The target is a HotDog ACOT-type domain-containing protein.

Target sequence: MFAVDPQMNQTVNSPKGQLLLRTLAMPADTNANGDIFGGWIMSQLDLAGGILAKEISCGRIVTVSVSSITFKKPVKVGDVVCCYGECTKIGRTSMSINLEVWVKPVKEEGVGERFQVCEATFNYVAIDANGRPRAISLSNGSQKSS

Starting minibinder sequence: QDWYGKELTKKEAQRVFIAMQRARHERRMGRMKAQGASEEALEQERRRFAIMDEMRQEVLAAL

Folding the sequences together gives this model.
């Protein structure tokens, strides 16, 4: 009887949530070492979470906070950045969205060895036309997969 | 500098986020001026941003 290979657990390599944003890292967003700035990554997370927050709240939203963020690995120019997310909490006017940023290595086409570079939790508030907090109406649509 | 390889505290993450949003706002104001936006349009954008920035700073102060 052979021992269980500890490496078997490493084959589980999938993002949580749905794909919300897929974008290209551009040269203008690099630091002196050619790494993409963390601020740019935060912008992509913000945009991705906003897409989901708009779908949930059916209207305008604003990002009010980042309650956690971990930058695991650098992102390089030319990387395709994929943001995945899921809403974990819906309050009266607010939404907490867990987000993950993944990159798929270009030269391993068909291998599927993408890796996670960032994870975060962003918090959004639904707003009215005047920028004031708005109650989120959850109808039958609250059961849709997202 | 970037935070690659680091886990930011809640306070650090909020500060970086606020700084990013302020920088984006400044660039937006610059683009509006270059495109000939009226003083009234510029002032409306300042007020809109100030509301959001205040919310974000209140969160930071509570951390």
């Amino acid at each position: 009887m052979f021992a269980v290979d500890p490496q078997m657990n490493q084959t589980v390599n999938s993002p949580k949530g749905q794909l919300l944003l897929r974008t290209l890292a551009m040269p203008a967003d690099t630091n002196a070492n050619g790494d993409i700035f963390g601020g740019w990554i935060m912008s992509q997370l913000d945009l991705a979470g906003g897409i989901l927050a708009k779908e949930i709240s059916c209207g305008r939203i604003v990002t009010v906070s980042v309650s956690s963020i971990t930058f695991k690995k650098p992102v390089k120019v030319g990387d395709v950045v994929c943001c995945y997310g899921e809403c974990t909490k819906i309050g009266r006017t607010s939404m907490s969205i867990n987000l993950e940023v993944w990159v798929k290595p270009v030269k391993e086409e068909g291998v599927g060895e993408r890796f996670q570079v960032c994870e975060a939790t962003f918090n959004y508030v639904a707003i009215d036309a005047n920028g004031r907090p708005r109650a989120i109406s959850l109808s039958n649509g609250s059961q849709k997969s997202s | 500098q970037d935070w690659y390889g680091k886990e930011l505290t809640k306070k650090e993450a909020q500060r970086v986020f606020i700084a990013m949003q302020r920088a984006r706002h400044e660039r937006r104001m610059g683009r509006m001026k270059a495109q000939g936006a009226s003083e009234e349009a510029l002032e409306q954008e300042r007020r809109r941003f100030a509301i959001m920035d205040e919310m974000r700073q209140e969160v930071l102060a509570a951390l």

All structures and outcomes described here are computed predictions, and none has been checked by experiment.

## Design 1: A13N

The starting binder is our first reference, the design to beat. A13N replaces Ala13, which sits in its first helix against the target's Val66. The variant is thought to be less able to bind. Asn13 still touches Val66, but the binder's Lys6 and Leu8 lose their backbone hydrogen bonds to target Phe71 and Ile69. A larger, polar side chain may disturb this pairing without offering anything in return.

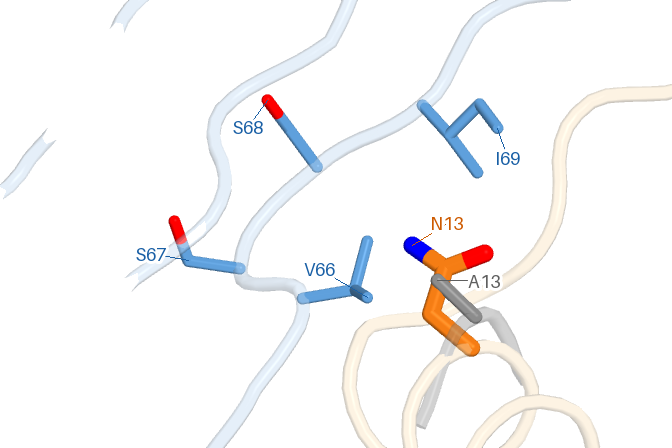
A13N, with the old side chain in gray, the new one in orange, and target residues Val66, Ser67, Ser68 and Ile69 in blue. Each close-up shows one of several predicted models, with close polar atoms joined by dashes; the text goes by what most predictions agree on, which may be fewer bonds.

## Design 2: F17N

F17N replaces a first-helix phenylalanine that rests on the target's Met42, Thr63, Val66 and Phe122. Our model estimates that it boosts binding greatly, and this design becomes the reference.

Asn17 keeps the Val66 contact and hydrogen-bonds to the backbone of target Val64. The binder's Met20 shifts from target Gly39 to Asp46, and its Arg48 reaches the target loop at Ala129 and Asn130. The bulky ring may have kept the binder from settling into place.

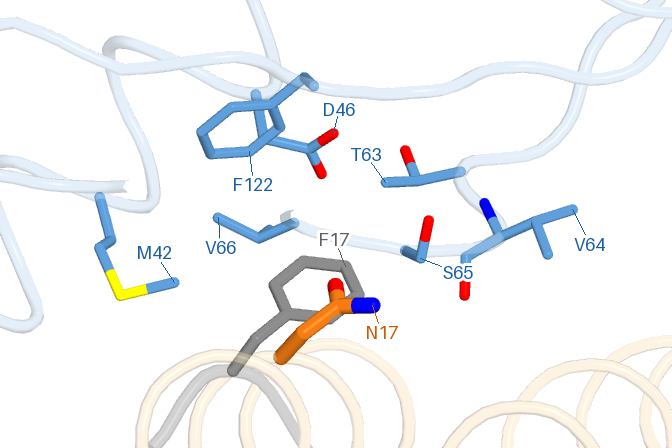
F17N among target residues Met42, Thr63, Val64, Val66 and Phe122.

## Design 3: L8F

L8F enlarges a binder loop residue that touches target Ile69 and Phe71 and pairs its backbone with that of Ile69. The binder bearing it is predicted to perform like the reference. Phe8 keeps both neighbors but loses the hydrogen bond, suggesting that the site accepts a larger hydrophobic group without rewarding it.

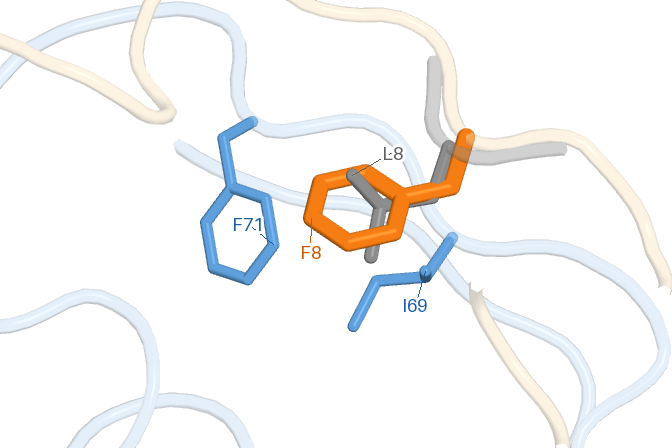
L8F beside target residues Ile69 and Phe71.

## Design 4: E7Y

Glu7, on the binder's short strand, lies against target Thr70, and E7Y makes it aromatic. In the model, the change seems to hurt. Tyr7 still contacts Thr70, while the binder's Tyr4 picks up target Lys72 and loses a hydrogen bond to the backbone of target Ile36. The ring may be nudging the neighboring binder loop out of position.

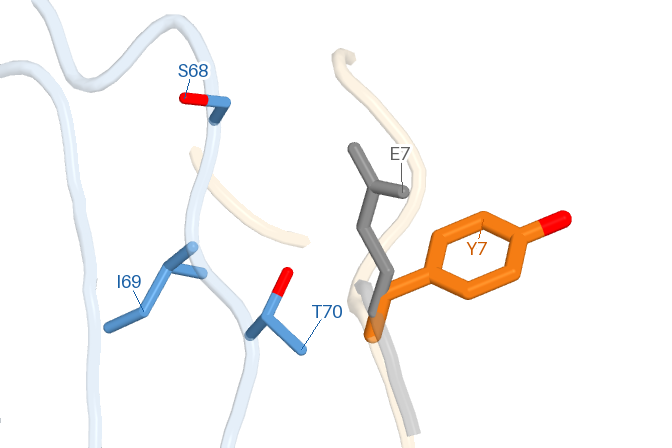
E7Y alongside target residues Ser68, Ile69 and Thr70.

## Design 5: W3I

W3I shrinks Trp3, a binder loop residue nestled against target Gly38 and Phe71. Carrying it, the binder is expected to form a weaker interaction than the reference. Ile3 only grazes Phe71. Glycine has no side chain and can leave a hollow in a surface, which tryptophan's broad ring probably fills better than isoleucine can.

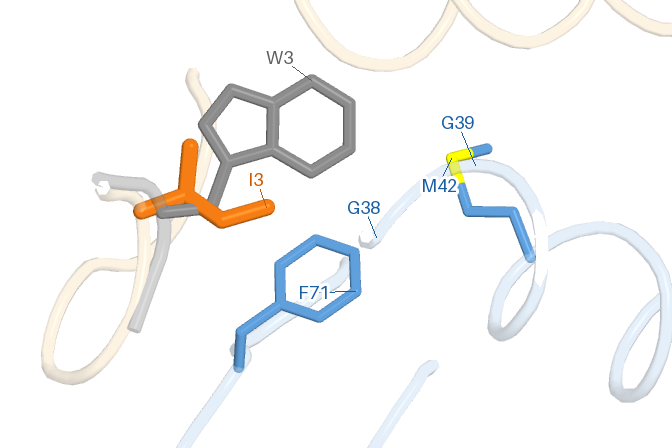
W3I near target residues Gly38, Gly39, Met42 and Phe71.

## Design 6: I51Q

Ile51, in the binder's second helix, leans on target Arg132. For I51Q, the computed verdict is weakened binding. Gln51 makes only glancing contact with the target loop from Asn130 to Arg132, and the binder's Arg48 comes away from Asn130. A flexible, polar side chain probably supports this loop less well than isoleucine.

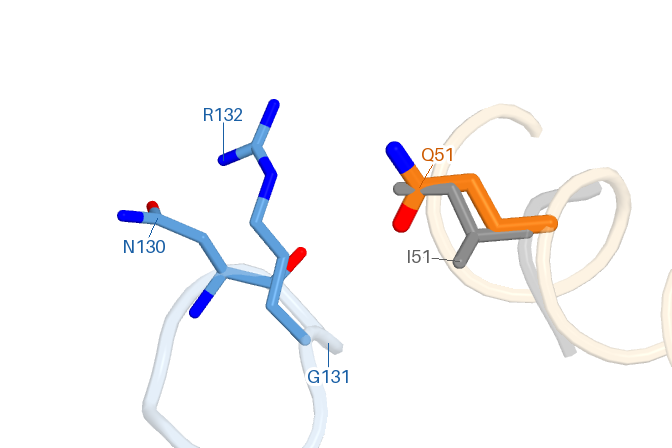
I51Q beside target residues Asn130, Gly131 and Arg132.

## Design 7: K10R

K10R keeps the positive charge of Lys10, a first-helix residue that just brushes target Val66 and Ser67. The variant is predicted to be about as able to bind as the reference. Arg10 rests more fully on Ser67, while the binder's Asn17 loses its hydrogen bond to target Val64. Either these changes offset each other or neither matters much.

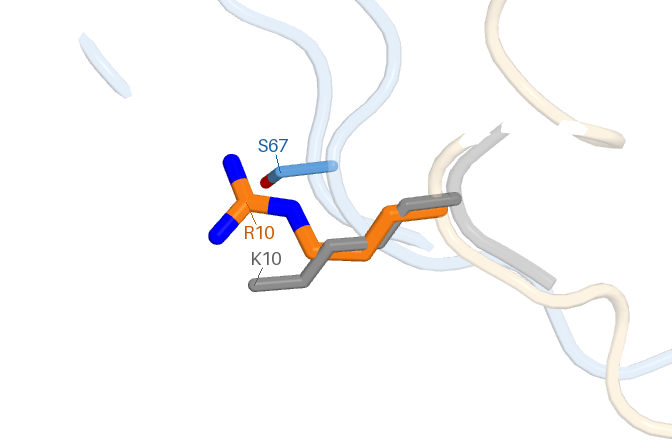
K10R next to target residue Ser67.

## Design 8: E7L

E7L puts a hydrophobic side chain where the binder's Glu7 meets target Thr70. Our model estimates that it diminishes binding. Leu7 scarcely reaches target Ile69 and Thr70. The binder's Leu8 also leaves target Phe71, and its Asn17 loses the bond to target Val64. Since tyrosine fares poorly too, this strand position may prefer a flexible, charged residue to a greasy one.

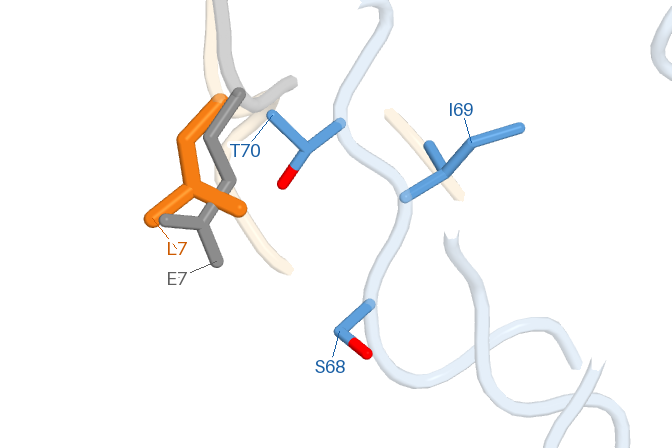
E7L alongside target residues Ser68, Ile69 and Thr70.

## Design 9: Q21M

Gln21, in the binder's first helix, hydrogen-bonds to target Asp46, and Q21M swaps it for a nonpolar residue of similar size. This binder is predicted to underperform the reference by a wide margin.

Met21 touches Asp46 but cannot supply the hydrogen bond, and the binder's Arg48 and Ile51 lose their hold on target Ala129, Asn130 and Arg132. Covering a charged group while removing its partner is usually costly, and here the damage appears to spread to the second helix.

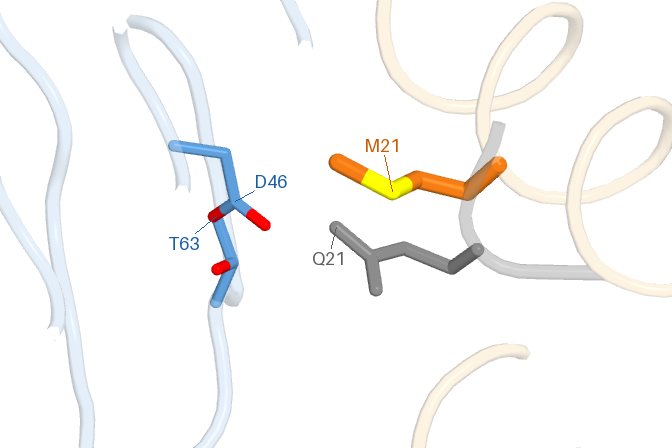
Q21M with target residues Asp46 and Thr63.

## Design 10: G5E

G5E adds a side chain to Gly5, a binder strand residue whose backbone pairs with that of target Phe71. The change seems to hurt predicted binding. Glu5 keeps the hydrogen bond, so the contacts don't explain the result. Perhaps the backbone needs a shape here that glycine adopts more easily.

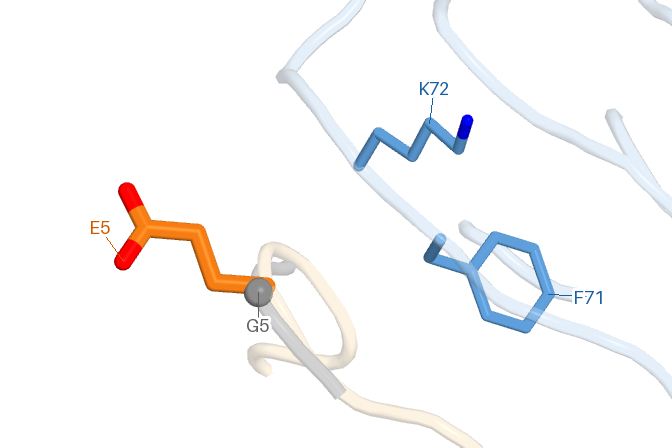
G5E beside target residues Phe71 and Lys72.

## Design 11: M52A

M52A trims Met52, a second-helix residue lying on target Val62. With it, the binder's modelled interaction is stronger than that of the reference, making F17N+M52A the new reference.

Ala52 still reaches Val62. The binder's Gln44 now hydrogen-bonds to the backbone of target Ala129, and its Arg48 adds contacts with target Arg60 and Gly131. The smaller side chain probably lets the helix draw closer to these loops.

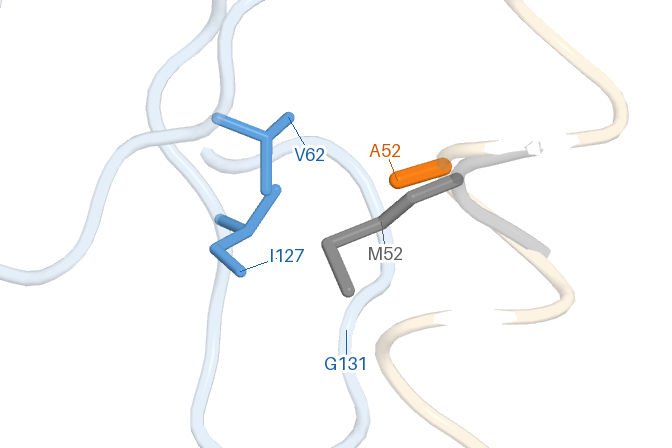
M52A among target residues Val62, Ile127 and Gly131.

## Design 12: A13I

A13I adds hydrophobic bulk where the binder's Ala13 touches target Val66. The prediction is essentially unchanged binding. Ile13 also reaches target Ile69, but the backbone bonds from binder Lys6 and Leu8 disappear, as they do with asparagine. Both larger residues seem to disturb the pairing, and isoleucine may make up for it through extra packing.

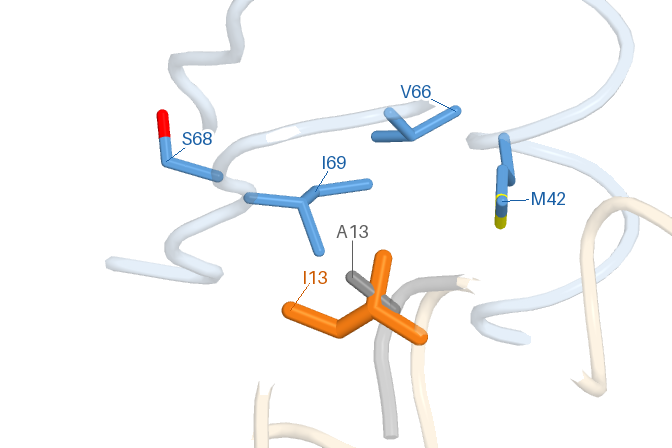
A13I near target residues Met42, Val66, Ser68 and Ile69.

## Design 13: Y4M

Y4M removes the ring of Tyr4, a binder loop residue resting on target Lys73 and Pro74. The variant is expected to bind about as well as the reference. Met4 keeps both contacts, and the binder's Arg24 gains some packing against target Asp46. An aromatic ring does not appear essential at position 4.

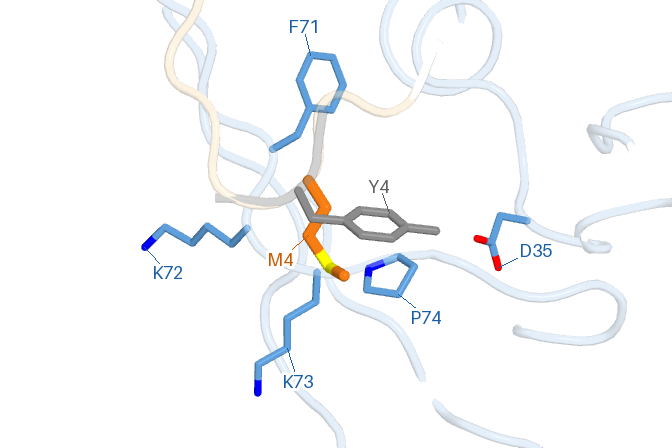
Y4M with target residues Asp35, Lys72, Lys73 and Pro74.

## Design 14: V16L

V16L lengthens Val16, which contacts target Met42 from the binder's first helix. Our model estimates that binding does not appreciably change. Leu16 meets the same methionine, whose flexible side chain can probably accommodate either hydrophobic partner.

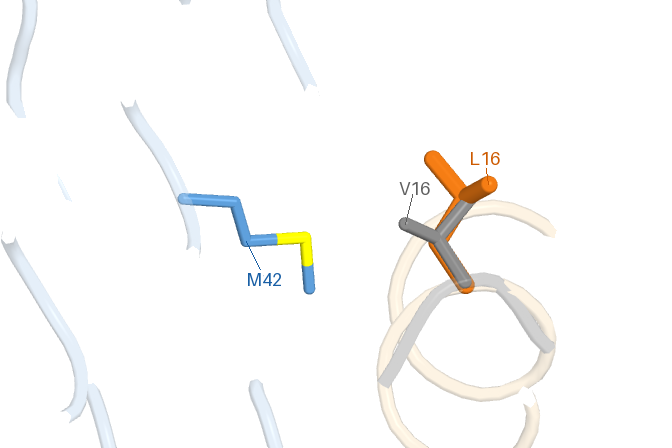
V16L next to target residue Met42.

## Design 15: Q21R

Q21R places a positive charge where the binder's Gln21 hydrogen-bonds to target Asp46. The resulting binder is predicted to underperform the reference.

Arg21 forms a salt bridge with Asp46 and a hydrogen bond to target Thr63. However, binder residues Met20, Arg24 and Gln44 lose their contacts with target Asp46, Leu47 and Ala129, respectively. Arginine has suitable chemistry but is probably too long to fit without displacing its neighbors.

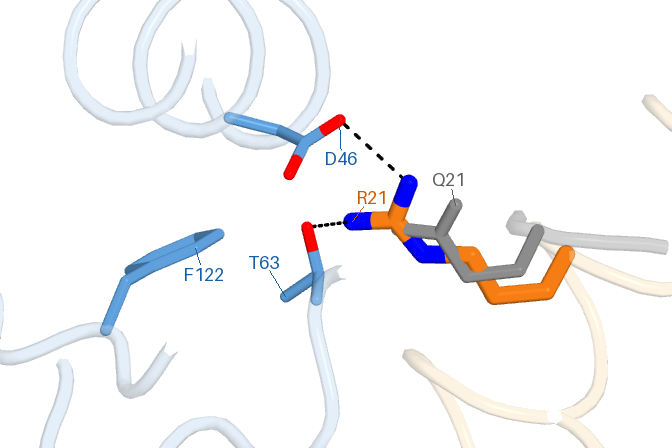
Q21R among target residues Asp46, Thr63 and Phe122.

## Design 16: I51S

I51S shortens the binder's Ile51, which in this reference touches target Gly131 and Arg132. The modelled interaction roughly matches that of the reference. Ser51 gives up Arg132 but hydrogen-bonds to the backbone of Gly131, and the binder's Arg48 settles against target Ala129. These gains may provide compensation that glutamine does not.

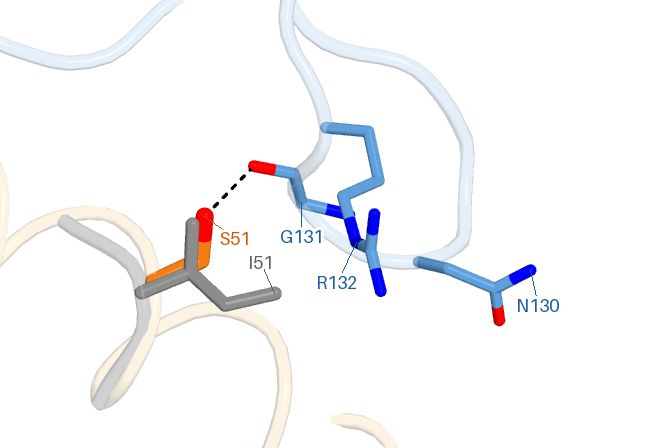
I51S beside target residues Asn130, Gly131 and Arg132.

## Design 17: Y4I

Y4I puts a branched side chain where the binder's Tyr4 meets target Lys73 and Pro74. The computed verdict is little or no change in binding. Ile4 keeps these contacts and adds target Lys72, while the binder's Arg24 slips off target Leu47. As with methionine, a reasonably large nonpolar surface seems to be enough.

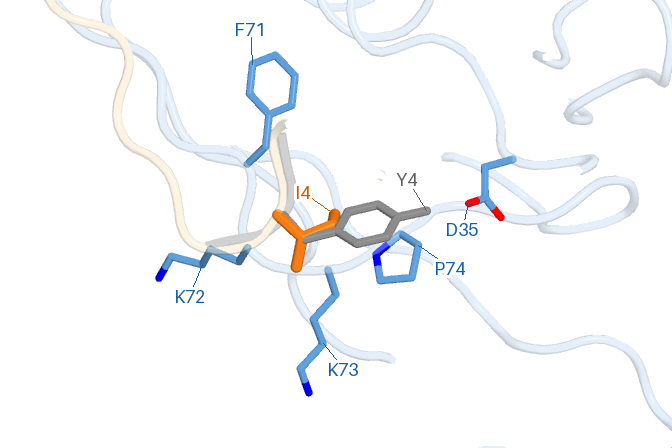
Y4I with target residues Asp35, Lys72, Lys73 and Pro74.

## The overall picture

The best design of the series is F17N+M52A, which has a confidently modelled interface and is predicted to bind far better than the start.

Final sequence: QDWYGKELTKKEAQRVNIAMQRARHERRMGRMKAQGASEEALEQERRRFAIADEMRQEVLAAL

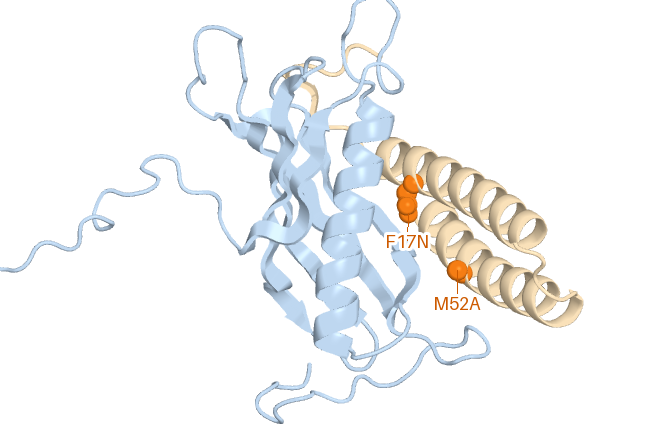
The final complex, with the target in pale blue, the binder in pale orange, and the side chains from F17N+M52A as orange spheres.

The predictions favor a binder that pairs its backbone with the target strand at Ile69 and Phe71, here through binder Gly5, Lys6 and Leu8. In this part of the binder, they prefer a broad ring at position 3, glycine at 5 and glutamate at 7, while positions 4 and 8 accept other sizeable hydrophobic residues.

In the binder's first helix, Gln21 and Arg24 engage target Asp46, and glutamine is preferred at 21 over both a nonpolar and a longer, charged replacement. Position 16 takes valine or leucine. The binder's Gln14, Gln44, Arg48 and Arg56 hydrogen-bond to the target backbone, though, like Arg24, they are not varied here. At binder position 51, either isoleucine or serine serves, but glutamine falls short.

Above all, the predictions favor modest size at binder positions 17 and 52, where asparagine and alanine face the target strand from Val62 to Val66 and appear to let the second helix reach the target's Ala129 loop. They argue against bulk at those sites, a larger polar residue at binder position 13, and any substitution that takes a hydrogen bond away from target Asp46.